User: The target is the DNA replication/recombination mediator RecO N-terminal domain-containing protein from the Parcubacteria group.

Target sequence: MHNIYNTEGIVLSSFGVGEANKFFHIFTRELGLIQATAQSVRELKSKNRYGLQDFSVSDFSLVRGRDIWRITNVLSQENLFFLFNPTSSFSQDFSEPDFSTAQRVEPLKSPAQKNLKQRKVKLSAIVNIFSLLKQFIHGEEKNEELFDIVFNAIDFLKNNNLKEEELEGFDLLVKMRILNNLGYFNEKSQKEIFLEFFKTDVLNKKSIKKINLIKKEVLREINNSLEDTHLL

Starting minibinder: MTLEEIKKKYREKMSQPMSEAEKYQLYLDLMEEAFEFAREQGLDLSKLDKAAEFYGDNIPEYVMDDSFPKMIETILDILEEELKKR

This is the structural model for those sequences.
């Protein structure tokens, strides 16, 4: 008598020994942050194994075991590795091209080089978000508001390029919103200058620029709130 | 930085266990360093540019176990071949 639970989720990381005993941290809309297992990634149909890659956004079917969730089905929606490439998709079955036939490019003009900085910036942003979730979420409680905060941040990264200075403000703003949702701030530590940043649906370059202007104050408030809870 | 130093750096990093995110970061670091090296040496960028486009579009495949070392070595081989042609 096992109830099947269905939820959208993001694979934050995986761990374990080989394919037979692989475990996943999955941040889900319906079940919060869960730990789940799949008996063998190879035993899932081959298309479905991409839905268990790190950074995959997938629809999961799950059964609750004694101590851990068990994945019974996975359907890949997208992989966040692709979000930073405008033409990217999961690879079709094809061979590597012969690079020796590449069209000549002048030493100072490389089209693909232009994207590298943005890919590094956006990867750093996503890794930081996932690290925050793993560090600060305790328990398996549904938190749909937090899921929306994270998805809004990812959606912003889909639609915007960031300079490195803007990345710092982005990381700080998202960190504040995650920590606020999780209860690490109380009202007396939230002054008027912080209130506008706690709205989860307002994420734009103006907000990023504003928080960068007061980053020392924000960092001090974060540190004070974490020291009060004995979390650093 | 010399080509031999670049090869040593990335081969040492590949010898350590890595998550798929860490593999992607290593690829991005190598591509950035490879373009800078090639530019500093005045090398033709055509093969690197095509490799960056192809691998960038196919990263989920190439951060999987067996494909990742091959991708890194292919990028290093491109640099070596272009350096020898000068």
């Amino acid at each position: 008598m096992h109830n099947i639970y269905n939820t959208e989720g993001i694979v934050l990381s995986s761990f374990g020994v080989g394919e037979a005993n692989k475990f996943f941290h999955i941040f889900t809309r319906e079940l919060g942050l869960i730990q789940a297992t799949a008996q063998s990634v190879r035993e899932l149909k081959s298309k479905n194994r991409y839905g268990l890659q790190d950074f995959s956004v997938s629809d999961f079917s799950l059964v609750r075991g004694r101590d851990i969730w068990r994945i019974t089905n996975v359907l890949s929606q997208e992989n966040l590795f692709f979000l930073f490439n405008p033409t990217s998709s999961f690879s079709q079955d094809f061979s590597e091209p012969d690079f020796s036939t590449a069209q000549r490019v002048e030493p100072l003009k490389s089209p693909a080089q232009k994207n590298l900085k943005q890919r590094k910036v956006k990867l750093s942003a996503i890794v930081n978000i996932f690290s925050l979730l793993k560090q600060f979420i305790h328990g398996e409680e549904k938190n749909e508001e937090l899921f929306d905060i994270v998805f809004n941040a990812i959606d912003f990264l889909k639609n915007n390029n960031l300079k490195e200075e803007e990345l710092e403000g982005f990381d700080l703003l998202v960190k504040m919103r995650i920590l606020n949702n999780l209860g690490y701030f109380n009202e007396k530590s939230q002054k008027e200058i912080f209130l506008e940043f706690f709205k989860t649906d307002v994420l734009n370059k103006k907000s990023i620029k504003k928080i960068n202007l007061i980053k020392k104050e924000v960092l001090r408030e974060i540190n004070n709130s974490l020291e009060d809870t004995h979390l650093l | 930085m010399t080509l031999e130093e670049i090869k040593k750096k990335y081969r040492e990093k590949m010898s350590q266990p890595m998550s798929e995110a860490e593999k992607y970061q290593l690829y991005l670091d190598l591509m950035e360093e490879a373009f800078e090296f090639a530019r500093e040496q005045g090398l033709d960028l055509s093969k690197l540019d095509k490799a960056a486009e192809f691998y960038g579009d196919n990263i989920p495949e190439y951060v999987m176990d067996d494909s990742f070392p091959k991708m890194i070595e292919t990028i290093l081989d491109i640099l070596e071949e272009e350096l020898k042609k000068r």

Expert: All structures and outcomes here are predictions, and none comes from a measurement.

User: The first candidate is F35D/L45K/D49G. Binder F35 rests on target Q113 and L116, D49 touches target V105 and hydrogen-bonds to S110, and L45 has no regular partner. What happens?

Expert: Predicted binding is much weaker, with no reliable pose. Putting a charge against the target's hydrophobic L116 may contribute.

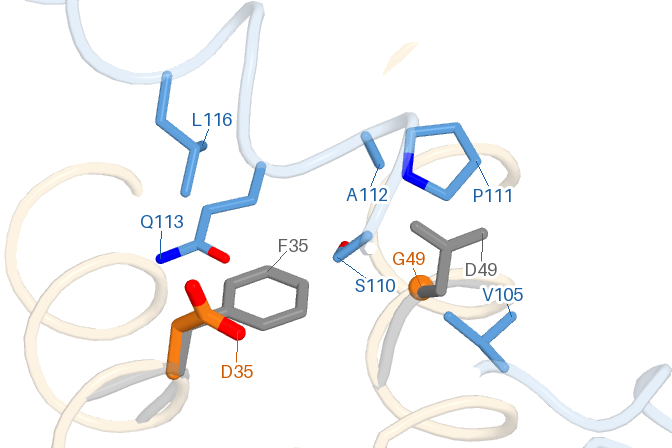
F35D and D49G overlaid on the earlier pose near target S110 and L116, with old side chains gray, new ones orange and target residues blue. Throughout, dashed lines are the polar contacts of just the one model drawn; a bond that most other predictions lack is treated as absent in the text.

User: What about L43V, at a binder loop position with no stable target contact?

Expert: The predicted effect is strongly negative, and the binder cannot be placed confidently. Contacts don't explain this; beta-branched valine might distort the loop.

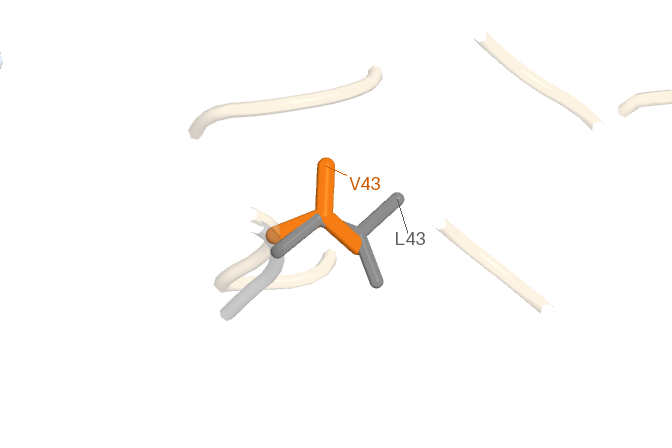
L43V, with no target residue near enough to show.

User: And E32Q/G56Y/V63S? Binder E32 forms a salt bridge with target K120, while G56 grazes target R119 and V63 grazes target Q53 and F81.

Expert: Predicted binding is far weaker, and no convincing pose emerges. Lost charge pairing or crowding by tyrosine could be responsible.

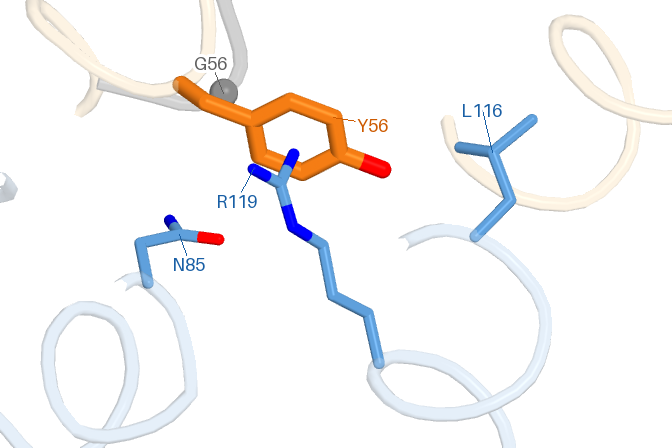
G56Y overlaid on the earlier pose near target N85, L116 and R119.

User: How does E20K/D29E/D57P fare? Binder E20 meets target Q53 and D54, D29 pairs with target K120, and D57 brushes target F82, N85 and S88.

Expert: It has a large negative predicted effect, leaving the placement uncertain. Proline may disrupt the binder's third helix.

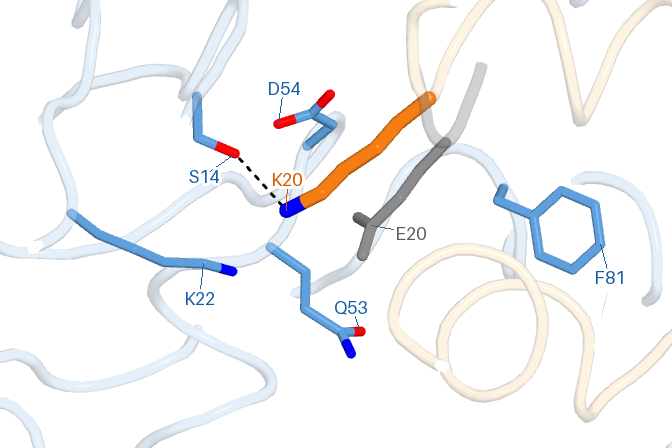
E20K near target K22, Q53 and D54.

User: Next is L28F/D44L/K50R. Binder L28 lies against target R119 and K120, D44 skims target R104, and K50 touches target F99 and A102.

Expert: Predicted binding is weaker. F28 adds target F81, L116 and L123, but R50 loses target A102 and L44 finds no lasting partner. The ring may fit less comfortably despite reaching further.

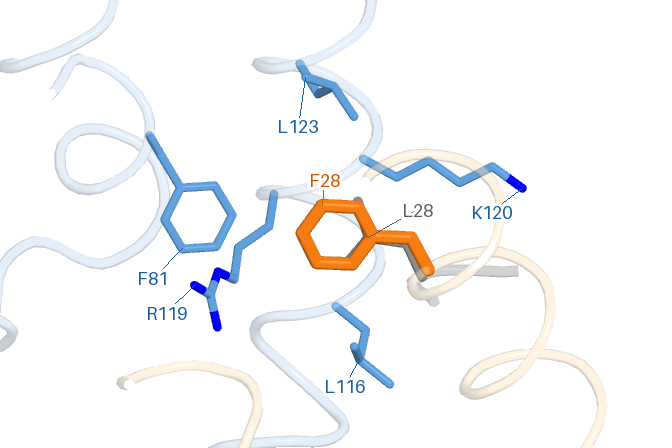
L28F among target F81, L116, R119, K120 and L123.

User: What does Q25F do? Binder Q25 rests on target L123.

Expert: Predicted binding becomes much stronger, making this the current lead. F25 keeps target L123 and reaches S124 and V127, probably covering this largely nonpolar helical patch better than glutamine can.

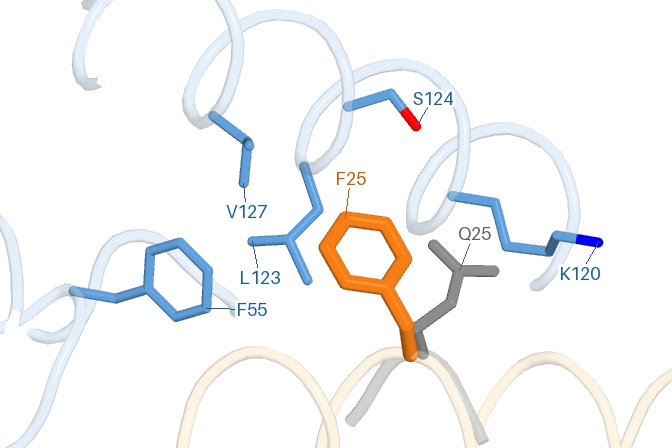
Q25F beside target L123, S124 and V127.

User: With F25 retained, what about F35Y/D49G/Y62R? Binder F35 contacts target Q113 and L116, D49 hydrogen-bonds to target S110, and Y62 engages target F94 and E96.

Expert: The predicted effect is strongly negative. Y35 keeps its partners, G49 loses contact, and R62 bonds only to the backbone of target F94. Losing the hydrogen bonds to target S110 and E96 plausibly hurts.

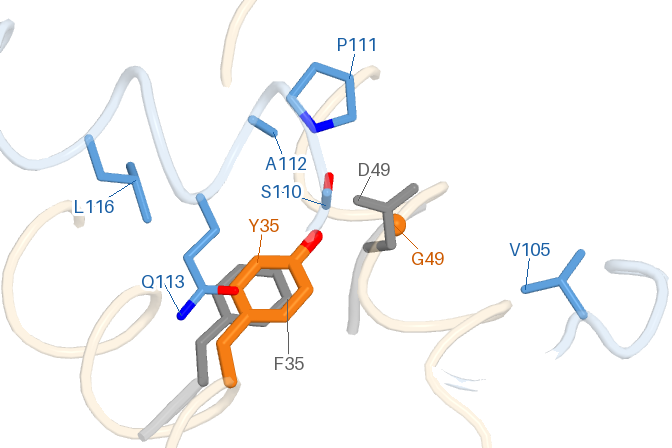
F35Y and D49G near target S110, Q113 and L116.

User: Consider Y27N/D44W/F54I. Binder Y27 grazes target F81, D44 grazes target R104, and F54 lies along target F94 through P97 and F99.

Expert: Predicted binding is far weaker. W44 gains target R104 through P107, but N27 disengages and I54 retains only target P97 and F99. Removing the two aromatics may cost packing, including within the binder.

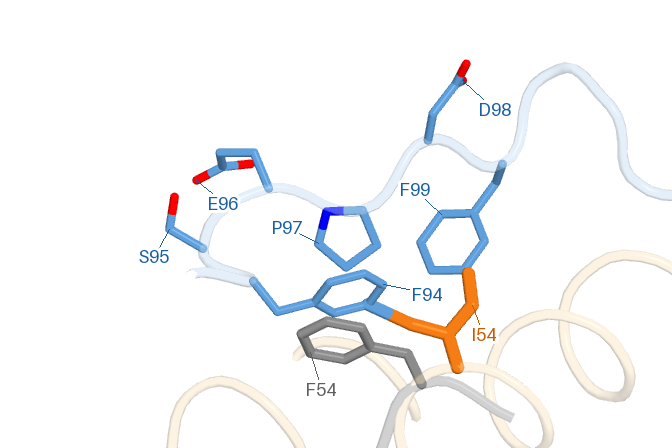
F54I beside target F94, P97 and F99.

User: And M31R/F54I/I78P? Binder M31 touches target L116, while F54 and I78 share target F99.

Expert: Much weaker binding is predicted, without a trustworthy pose. Proline in the fourth helix and a charge beside target L116 are both plausible causes.

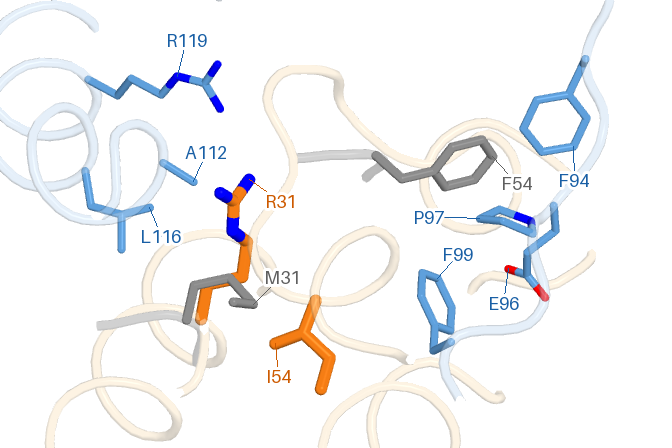
F54I and M31R overlaid on the earlier pose near target F99 and L116.

User: What about A21S/F54Y/Y62F? Binder A21 contacts target D54 and F55, while F54 and Y62 both meet target F94 and E96.

Expert: The predicted effect is negative. S21 loses the backbone bond to target D54, Y54 bonds to the backbone of target S95 but packs less widely, and F62 lacks the hydroxyl that held target E96. Any of these could matter.

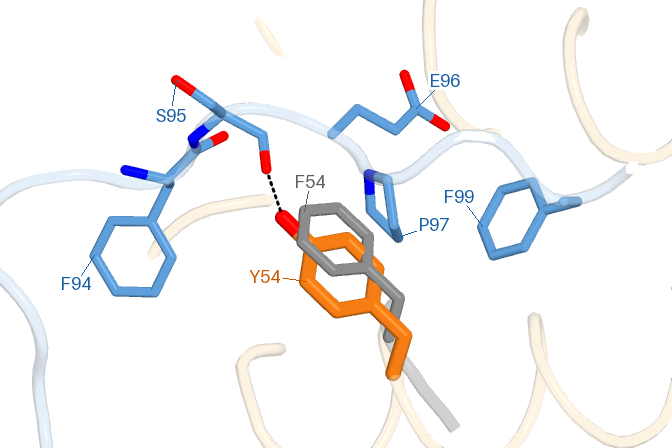
F54Y near target S95, P97 and F99.

User: How about L28Y alone? Binder L28 currently sits against target F81, R119 and K120.

Expert: Predicted binding weakens. Y28 adds target L116 and L123, but hydrogen bonds elsewhere to target Q53 and D54 disappear. The bulkier ring may nudge the second helix out of place.

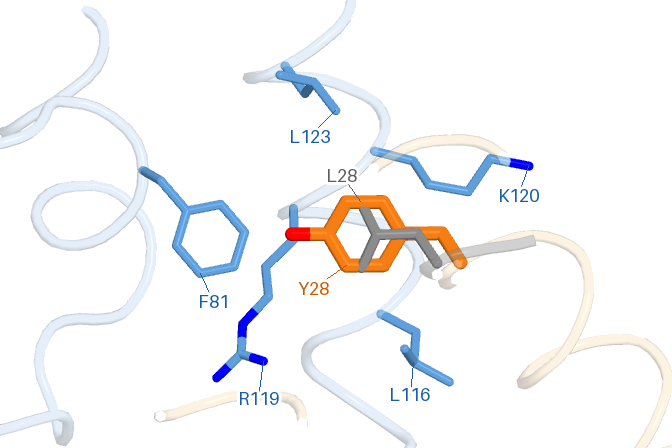
L28Y among target F81, L116, R119, K120 and L123.

User: Next is F35T/P60L/V63H. Binder F35 covers target Q113 and L116, P60 meets target Y50, Q53, F82 and F90, and V63 touches target Q53.

Expert: The predicted effect is large and negative. T35 and H63 hardly reach their partners, while L60 keeps its backbone bond to target Q53 but trades F90 for N79. Poorer packing is a likely cause.

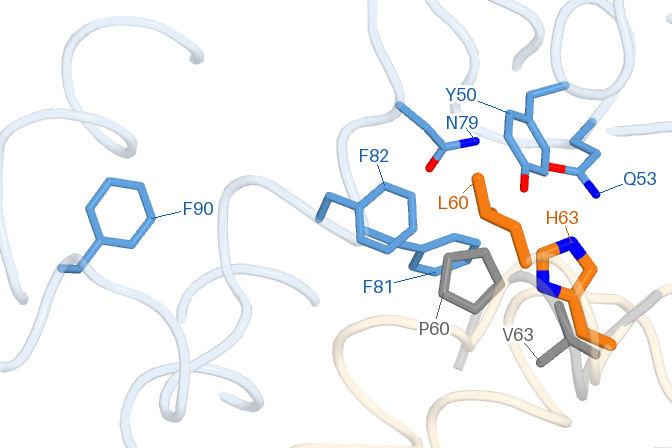
P60L and V63H near target Y50, Q53 and F82.

User: And F35Y/A52G/V63L? Binder F35 and V63 have those same partners, and A52 skims target A112.

Expert: Predicted binding is stronger, and this candidate becomes the current lead. The pose shifts: L63 settles on target F81, G52 grazes target R119, and Y35 keeps its partners. Leucine against an aromatic ring may help, though no mutation can be credited alone.

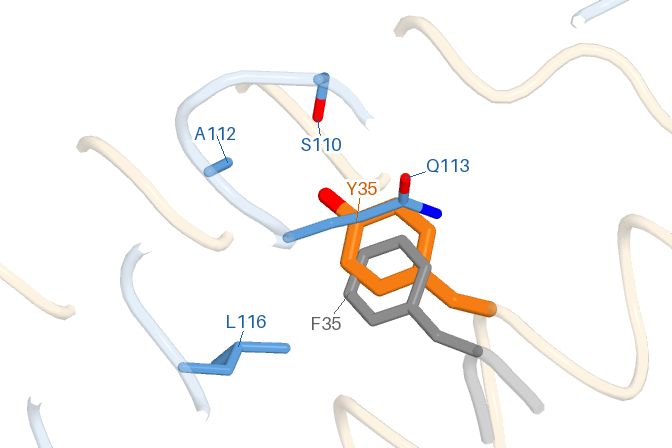
F35Y beside target Q113 and L116.

User: From there, what does E20L/Y35F/K50E do? Binder E20 hydrogen-bonds to target Q53 and the D54 backbone, Y35 rests on target Q113 and L116, and K50 has no regular partner.

Expert: Weaker binding is predicted. F35 adds target A112 and E50 reaches target F99 and A102, but L20 packs without either hydrogen bond, suggesting that this position prefers a polar group.

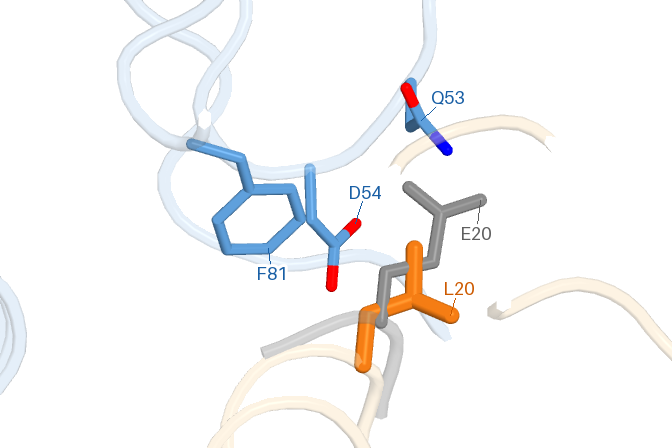
E20L beside target Q53, D54 and F81.

User: What about E20Q/Y24A/G56A? Binder E20 sits near the like charge of target D54, Y24 contacts target F81, F84 and L123, and G56 brushes target N85 and R119.

Expert: The predicted effect is positive, so all three mutations join the current lead. Q20 still bonds to target Q53, and A24 retains target F81 and L123. A56 nestles against target F84 and R119, with a backbone bond to N85. Reduced repulsion and a closer fit may both contribute.

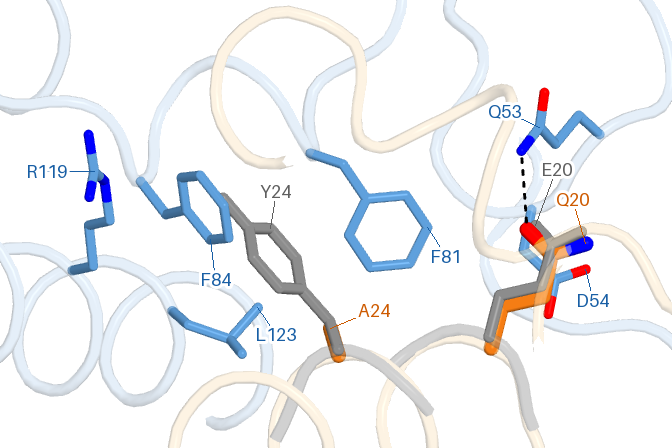
E20Q and Y24A near target Q53, D54, F81 and L123.

User: And D29T/R39E/D49E? Binder D29 forms a salt bridge with target K120, while R39 and D49 hydrogen-bond to target Q113 and S110, respectively.

Expert: Predicted binding is weaker. In a shifted pose, E39 still bonds to target Q113, but T29 offers target K120 only a hydrogen bond and E49 merely touches target S110. Those diminished polar interactions may explain it.

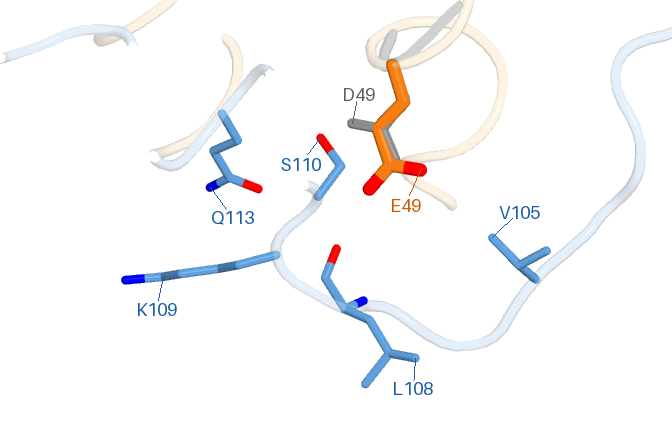
D49E near target S110 and Q113, with the old binder overlaid on the new pose.

User: How does Q20T/F25T/E61Q fare? Binder Q20 bonds to target Q53, F25 covers target L123 and S124, and E61 pairs with target R49 and bonds to Y50.

Expert: Its predicted effect is strongly negative. The pose moves, T20 bonds to target D54 instead, T25 scarcely reaches target L123, and Q61 only rests on target Y50. Losing the ring and the salt bridge probably contributes.

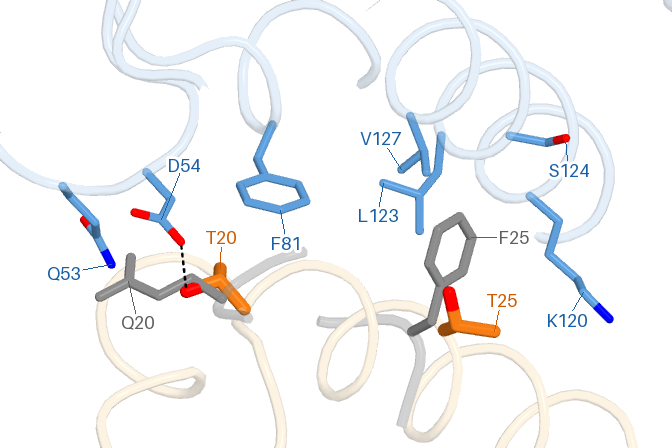
Q20T and F25T near target D54, F81 and L123.

User: Which design is best overall?

Expert: The one carrying E20Q/Y24A/Q25F/F35Y/A52G/G56A/V63L, with a confidently modelled interface and much stronger predicted binding than the start.

Its sequence: MTLEEIKKKYREKMSQPMSQAEKAFLYLDLMEEAYEFAREQGLDLSKLDKAGEFYADNIPEYLMDDSFPKMIETILDILEEELKKR

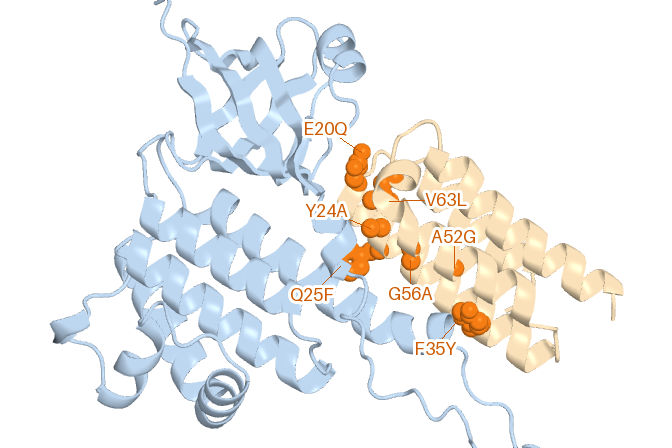
The final complex, with the target pale blue, the binder pale orange and mutated side chains as orange spheres.

User: What does this target want from a binder?

Expert: The predictions most clearly favor phenylalanine at binder position 25, against target L123 and S124. They also favor aliphatic side chains at 28, 59 and 63 around target F81 and F84, alanines at 24 and 56, and an aromatic at 35 over target L116, though most of this evidence comes from combined mutations or retained contacts.

Around that core, they favor neutral, polar Q20 beside target Q53 and D54, acids at 29 and 32 for target K120, E61 for target R49, and D49 for target S110. They disfavor aromatics at 28, valine at 43, and combinations that put new prolines in helices or strip rings from 25, 35, 54 or 62.